# Fitting a helical minibinder to a rhodanese domain

The site on this rhodanese domain-containing protein, from a Marinimicrobia bacterium, poses a mixed chemical problem. Its helices expose greasy side chains beside acidic ones, while its loops offer lysines, prolines and backbone groups. A binder must cover nonpolar surface without leaving buried polar groups unpaired.

Target sequence: MGNAQTMQKISFEDMQIAIKNKESYIIINTLPEGEQFCLIFNSIHCSREEALINNHIRGTKQVKIIVYGRNSNDEKIYKKYQQLMQLGFLNVYVYMGGLFEWLLLQDIYGFDEFPTTQKQLDFLKYKPPQRLNVSLLEY

Starting binder, 72 residues long: SNSDENLSPEDRFYYNRKLDILLAFAKKHGLDVDAVIKKIEELKAQGISVADISDIIIQFLDEMLQKQKAAQ

Co-folded model of the target and the binder:
């Protein structure tokens, strides 16, 4: 296990493995409650998270937990990761690309390779915010 | 200062891979891939890290798509 302050980051390929092994992983997200209609396949709806996590707190904390957010700039990922580490979970991983990257890859490579619970064709609305105020179409 | 040289090898690989994915997206949608590559190079020349470049290029691609749809 790494230090509590160092997040264990995983790739989209790791996510592909995890969704195929749903009994080995708990996959949770940090999207708002009103945005749970399209999630990475086999991830837990936020309404079920507390009960599921509480069940594992009382047992071994050996379960593998993956956290992802809306996109790479979702600050809630860090907070959720810290909360899980403070609860004593031993195997917590972060998919930094988030739902945005997953939907981008789905658009390029197909639904079968990057499945979700629903299709969301307007996925660019999940893109990270532009923090640098640079006009991309001005010269 | 070139902030990319301060990234770990793993982080540098990760962010460069994100740029490759964005170029693949551009190609699939018939966007001007050479313009995207040129923009990436301009941002690197300004000393902007590859981590920040990926976010900027995502926005650039979104704007290119909106312009393409408006022209149809």
């Amino acid at each position: 296990m790494g230090n509590a302050q160092t997040m264990q980051k995983i790739s989209f390929e790791d996510m592909q493995i995890a969704i195929k092994n749903k009994e080995s992983y708990i996959i949770i997200n940090t999207l708002p409650e009103g945005e749970q209609f399209c999630l990475i396949f086999n991830s837990i709806h936020c309404s079920r998270e507390e009960a599921l996590i509480n069940n594992h707190i009382r047992g071994t904390k050996q379960v593998k937990i993956i956290v992802y957010g809306r996109n790479s700039n979702d600050e809630k990922i860090y907070k959720k990761y810290q909360q899980l580490m403070q609860l004593g979970f031993l195997n917590v991983y972060v998919y930094m690309g988030g739902l945005f990257e997953w939907l981008l890859l789905q658009d390029i490579y197909g639904f079968d390779e990057f499945p979700t619970t629903q299709k969301q064709l307007d996925f660019l609305k999940y893109k990270p915010p532009q923090r640098l105020n640079v006009s991309l179409l001005e010269y | 200062s070139n902030s990319d040289e301060n990234l770990s090898p793993e982080d540098r690989f990760y962010y460069n891979r994100k740029l490759d994915i964005l170029l693949a997206f551009a190609k699939k949608h018939g966007l001007d891939v050479d313009a995207v590559i040129k923009k990436i190079e301009e941002l690197k020349a300004q000393g902007i890290s590859v981590a920040d470049i990926s976010d900027i290029i995502i926005q650039f691609l979104d704007e290119m798509l909106q312009k393409q749809k408006a022209a149809q």

All structures and binding outcomes here were computed, and none was measured. Each variant was made from the current lead, meaning the best design up to that point.

## The rim and middle of the helical face

The first variant carried glycine in place of Lys28 and asparagine in place of Asp55, and it was a far poorer predicted binder than the starting design. Lys28, on binder helix 1, had rested against target Asp107 and Ile108 and hydrogen-bonded to the former's backbone. Glycine kept none of this and may also have loosened the helix. On helix 3, Asn55 stayed against target Pro128 but traded a hydrogen bond with target Asn73 for one to the Pro129 backbone.

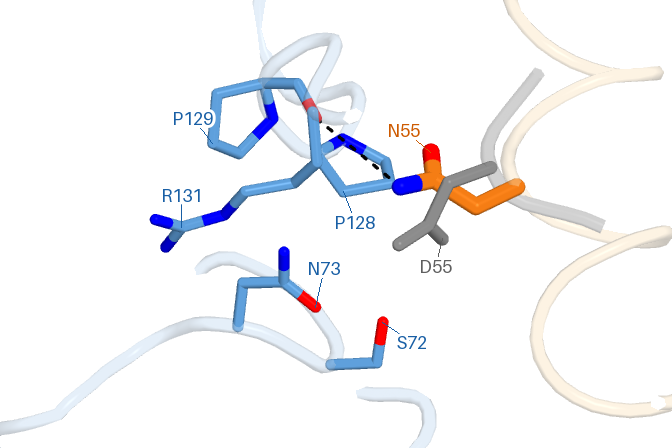
Asparagine in place of Asp55 near target Asn73, Pro128 and Pro129, with the old side chain gray, the new one orange and target residues blue. These views use one predicted model apiece and draw its polar contacts as dashes; the text goes by what most predictions agree on, which may be fewer bonds.

With valine in place of Ile21 and tryptophan in place of Asp62, predicted binding was much weaker. Ile21 had nestled among target Phe12, Leu104 and Leu105, and Asp62 had formed a salt bridge with target Lys127. The model could not place this variant reliably, so its contacts offered no explanation.

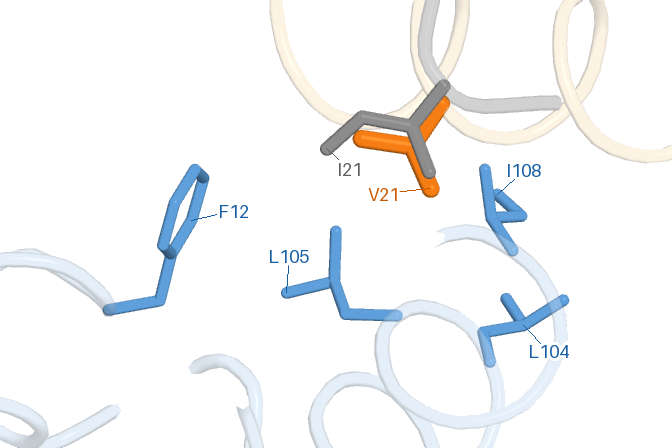
Valine in place of Ile21, with target Phe12, Leu104, Leu105 and Ile108.

Asparagine in place of Arg17, paired with valine in place of Phe60, scored below the current lead. From helix 1, Arg17 had leaned on target Phe12 and formed a salt bridge with target Glu13, whereas the short, neutral asparagine held neither. Position 60 shifted from target Leu136 to Leu137. The lost charge pair was a plausible cause, though the edits were not tested separately.

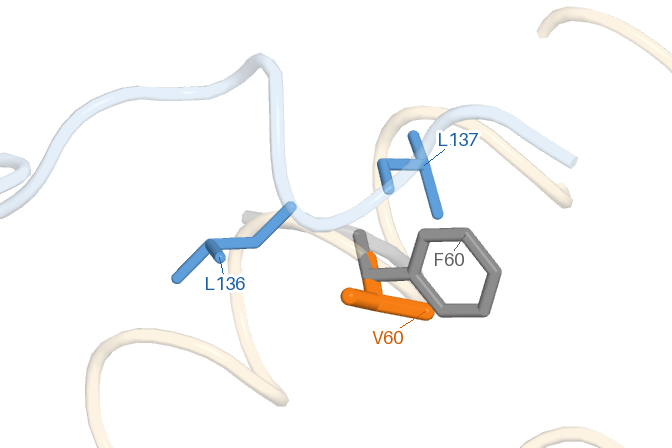
Valine in place of Phe60, beside target Leu136 and Leu137.

Lysine in place of both Arg17 and Leu65 weakened the modelled interaction. Lys17 preserved the contact with target Phe12 and the bridge to Glu13, and position 65 lost only a glancing touch on target Leu124, so the contacts explained little. Arginine's broader charged group may have fitted better, or Leu65 may have supported the binder's own fold.

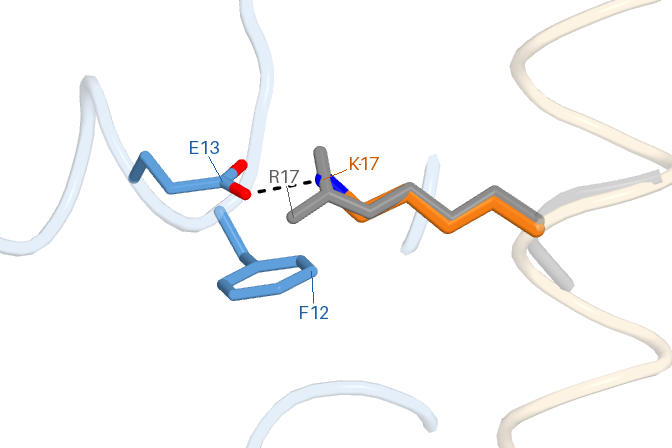
Lysine in place of Arg17, facing target Phe12 and Glu13.

Methionine in place of Phe25 and leucine in place of Ile58 made binding less likely, by the model. Met25 still met target Leu104 and Ile108 but no longer reached Phe123, suggesting that the aromatic ring had filled this patch better. Leu58 kept the same target partners, Phe100, Lys127 and Pro128. Binder Asp52 and Asp55 gained salt bridges to target Arg131, while Asp55 slipped off target Pro128. The starting design remained the current lead.

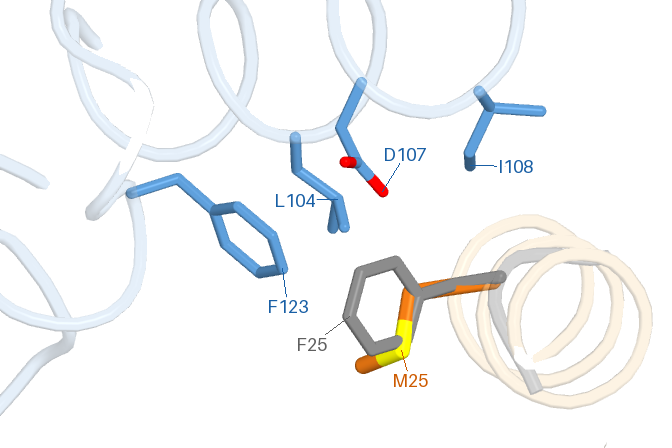
Methionine in place of Phe25, among target Leu104, Asp107, Ile108 and Phe123.

## The target's Lys127 loop and Phe12 helix

Proline in place of Asn2, together with histidine in place of Gln59, gave a better predicted binder and became the current lead. On helix 3, Gln59 had touched only target Gln130. His59 lay against target Lys127, Pro129, Gln130 and Leu136 and hydrogen-bonded to the backbone of Pro128 and Gln130. A flat ring that can donate and accept hydrogen bonds is well suited to such a loop. Position 2 had no lasting target contact before or after, making histidine the likelier contributor, although unproven.

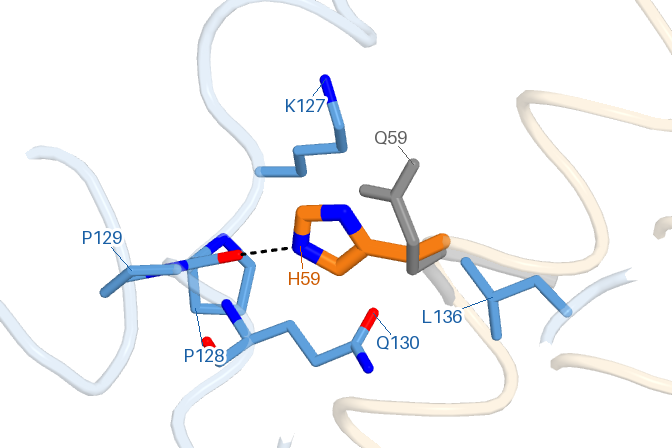
Histidine in place of Gln59, along target Lys127 through Gln130 and Leu136.

A variant with serine in place of Arg17 and glutamate in place of Lys38 scored below this new lead. Serine gave up both target Phe12 and Glu13, presumably for lack of reach and charge. Position 38, on helix 2, engaged the target in neither form.

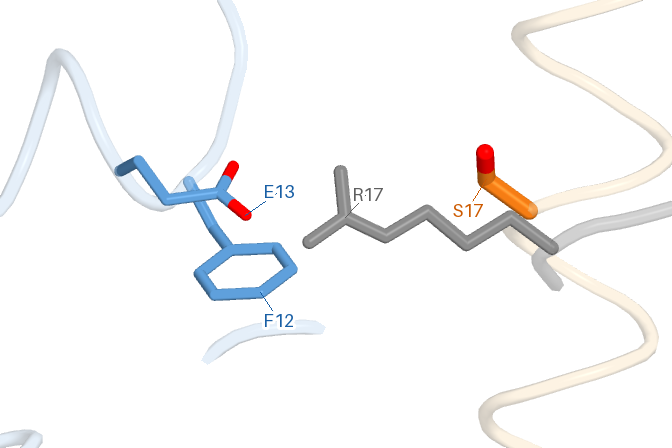
Serine in place of Arg17, with target Phe12 and Glu13.

Predicted binding was far weaker with proline in place of Arg17 and valine in place of Ala24. Pro17 also lost the arginine's contacts, and because proline lacks a backbone amide hydrogen, it may have disturbed helix 1 as well. Val24 sat against target Ile108 as alanine had.

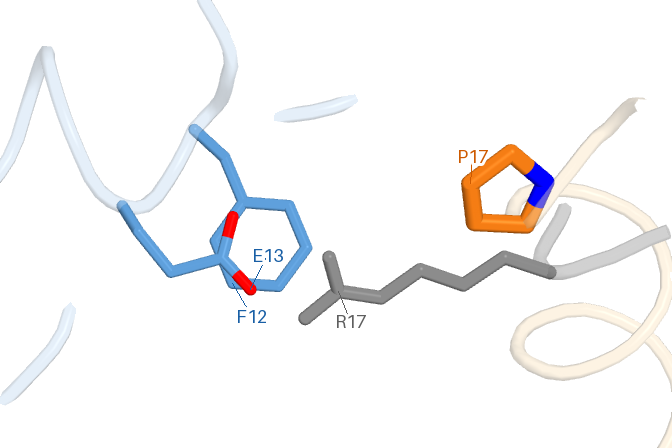
Proline in place of Arg17, near target Phe12 and Glu13.

Methionine in place of Arg17 and alanine in place of His59 produced a much poorer predicted binder. Met17 covered target Phe12 but could not pair with Glu13. Ala59 touched only target Gln130, without the hydrogen bonds to the loop backbone. Polar links thus disappeared from both binding helices, which may explain the size of the drop.

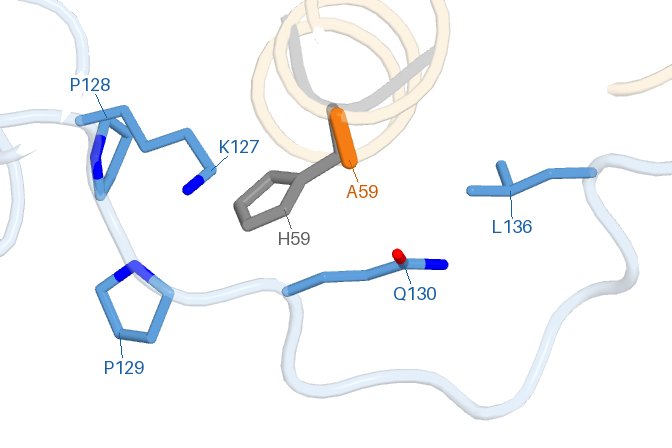
Alanine in place of His59, with target Lys127 through Gln130 and Leu136.

## Around target Met96 and the target's tail

With methionine in place of Lys18 and glutamine in place of Ala35, the modelled interaction got much stronger, and both edits were carried forward. Lys18, hydrogen-bonded to target Ser72 in the starting design, had only grazed target Ser72 and Glu101 in the current lead. Met18 settled against target Glu101 and Leu104, probably because a flexible, uncharged chain is easier to bury. Binder Asp11 and Tyr15 also gained contact with target Met96, while some contacts with the target's tail fell away. Position 35 stayed out of the interface, although an indirect contribution could not be excluded.

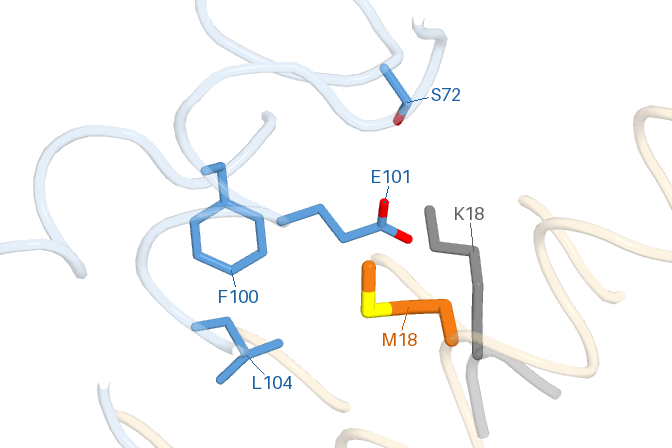
Methionine in place of Lys18, among target Ser72, Phe100, Glu101 and Leu104.

Phenylalanine in place of Tyr14 and arginine in place of Lys38 left predicted binding about the same, and neither was kept. Either ring at position 14 lay on target Ser72, Met96 and Gly97, suggesting that the hydroxyl was dispensable. Arg38 found no stable partner on the target.

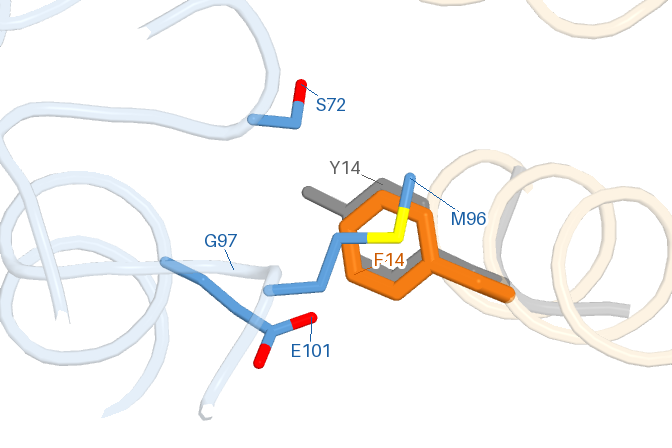
Phenylalanine in place of Tyr14, by target Ser72, Met96, Gly97 and Glu101.

The variant with threonine in place of Ile56 and lysine in place of Gln66 scored roughly level with the current lead, which stood. Ile56 had rested on target Gln130, which the smaller threonine only brushed, and position 66 remained unengaged. Gains elsewhere, including binder Phe60 against target Leu136, may have compensated.

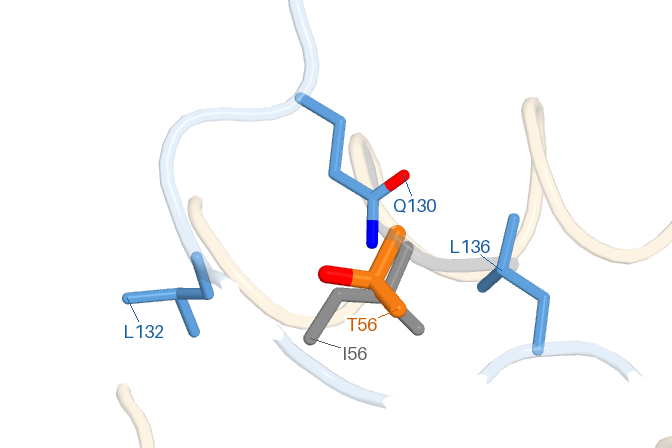
Threonine in place of Ile56, near target Gln130, Leu132 and Leu136.

Leucine in place of Phe60 and arginine in place of Lys67 made binding about equally likely, by the model, and were not adopted. Leu60 reached target Leu136, which Phe60 did not steadily contact in the current lead, and Arg67 skimmed target Tyr139. Extra contact with this tail apparently added little.

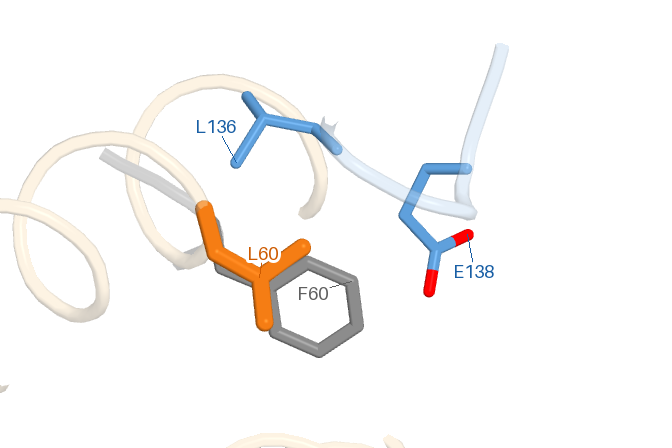
Leucine in place of Phe60, with target Leu136 and Glu138.

## Charged positions and their neighbors on binder helices 1 and 3

Methionine in place of Arg17, this time with proline in place of Asp62, scored far below the current lead. The new residues kept contact with target Phe12 and Leu124, respectively, but the salt bridges to target Glu13 and Lys127 vanished. Binder Asp11 and Tyr15 also left target Met96, and binder Met18 left target Leu104. Proline may additionally have distorted helix 3.

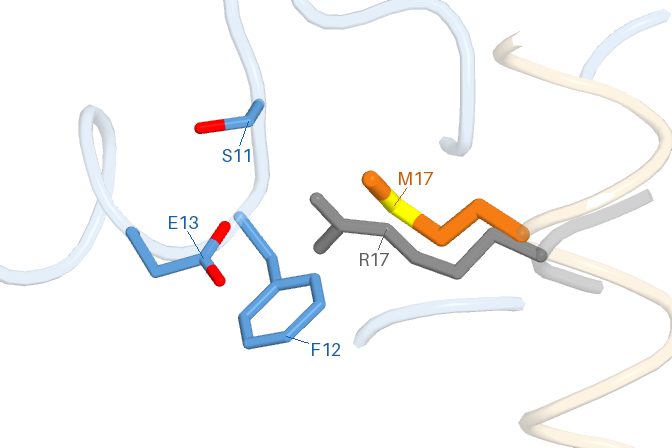
Methionine in place of Arg17, beside target Ser11, Phe12 and Glu13.

Isoleucine in place of Arg17 and valine in place of His59 greatly weakened the modelled interaction. Ile17 touched target Phe12, and Val59 touched target Gln130 and Leu136, but the salt bridge and backbone hydrogen bonds were gone. Nonpolar contact alone seemed an inadequate substitute at this pair of positions.

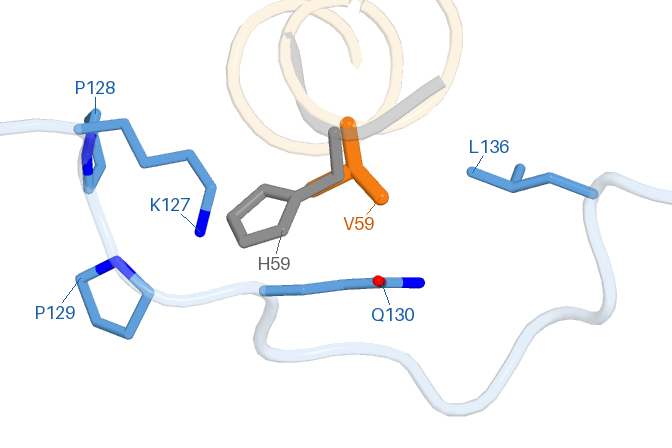
Valine in place of His59, along target Lys127 through Gln130 and Leu136.

With asparagine in place of Asp55 and arginine in place of Asp62, the design was a poorer predicted binder. Asn55 again lacked the hydrogen bond to target Asn73. Arg62 still met target Leu124 but brought a positive charge close to target Lys127, probably turning attraction into repulsion.

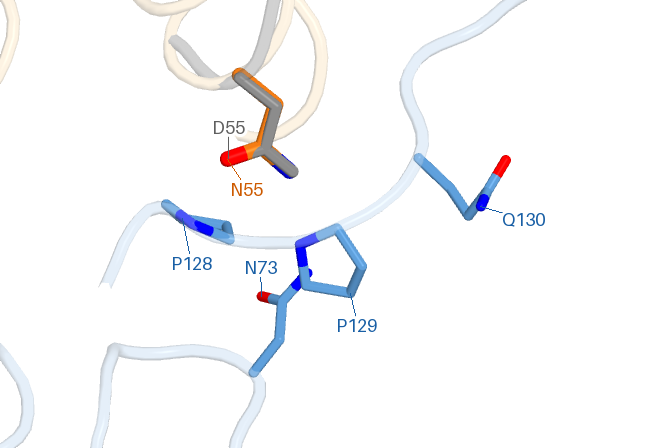
Asparagine in place of Asp55, with target Asn73, Pro128, Pro129 and Gln130.

Tryptophan in place of Glu10 and arginine in place of Ile21 left predicted binding essentially unchanged, so the current lead stayed. Glu10 had scarcely reached target Met7 and Lys9, whereas Trp10 spread over target Lys9, Ile10 and Met96. Arg21 kept target Leu105 and exchanged Leu104 for Phe12. Its long hydrocarbon stem may have stood in for isoleucine, or a gain from tryptophan may have masked a loss.

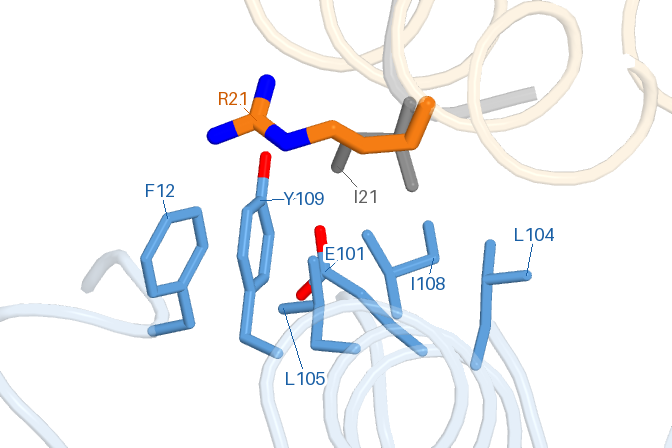
Arginine in place of Ile21, among target Phe12, Glu101, Leu104 and Leu105.

## The interface as a whole

The best design combined proline in place of Asn2, methionine in place of Lys18, glutamine in place of Ala35 and histidine in place of Gln59. It was a far better predicted binder than the starting design, and its interface was modelled with confidence.

Final sequence: SPSDENLSPEDRFYYNRMLDILLAFAKKHGLDVDQVIKKIEELKAQGISVADISDIIIHFLDEMLQKQKAAQ

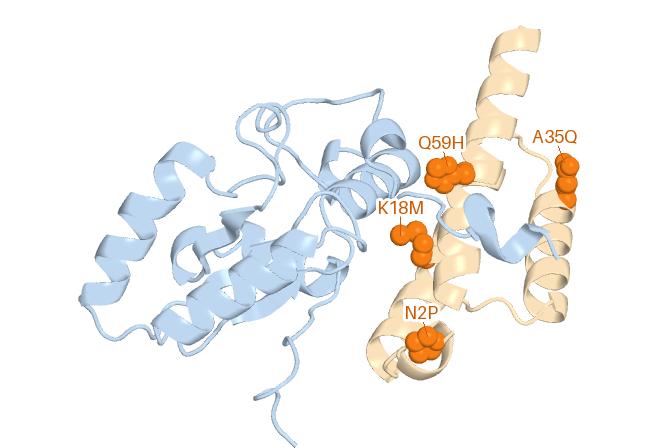
The final complex, with the target pale blue, the binder pale orange and side chains that differ from the start as orange spheres.

Because edits came in pairs, preferences at single positions remained inferences. On binder helix 1, the predictions favored arginine at 17 to span target Phe12 and Glu13, methionine at 18 against target Glu101 and Leu104, and phenylalanine at 25 to reach target Phe123. Either aromatic ring served at 14, and binder Lys28 and His29 supplied hydrogen bonds at target Asp107. On helix 3, they favored histidine at 59 for the target's loop backbone, aspartate at 55 for target Asn73, and a negative charge at 62 opposite target Lys127.

The predictions disfavored variants that removed these polar partners, put proline or glycine into the binding helices, or set a positive charge against target Lys127. They were largely indifferent to added contact with the end of the target's tail. Overall, they favored nonpolar cover around target Leu104, flanked by matched charges and hydrogen bonds.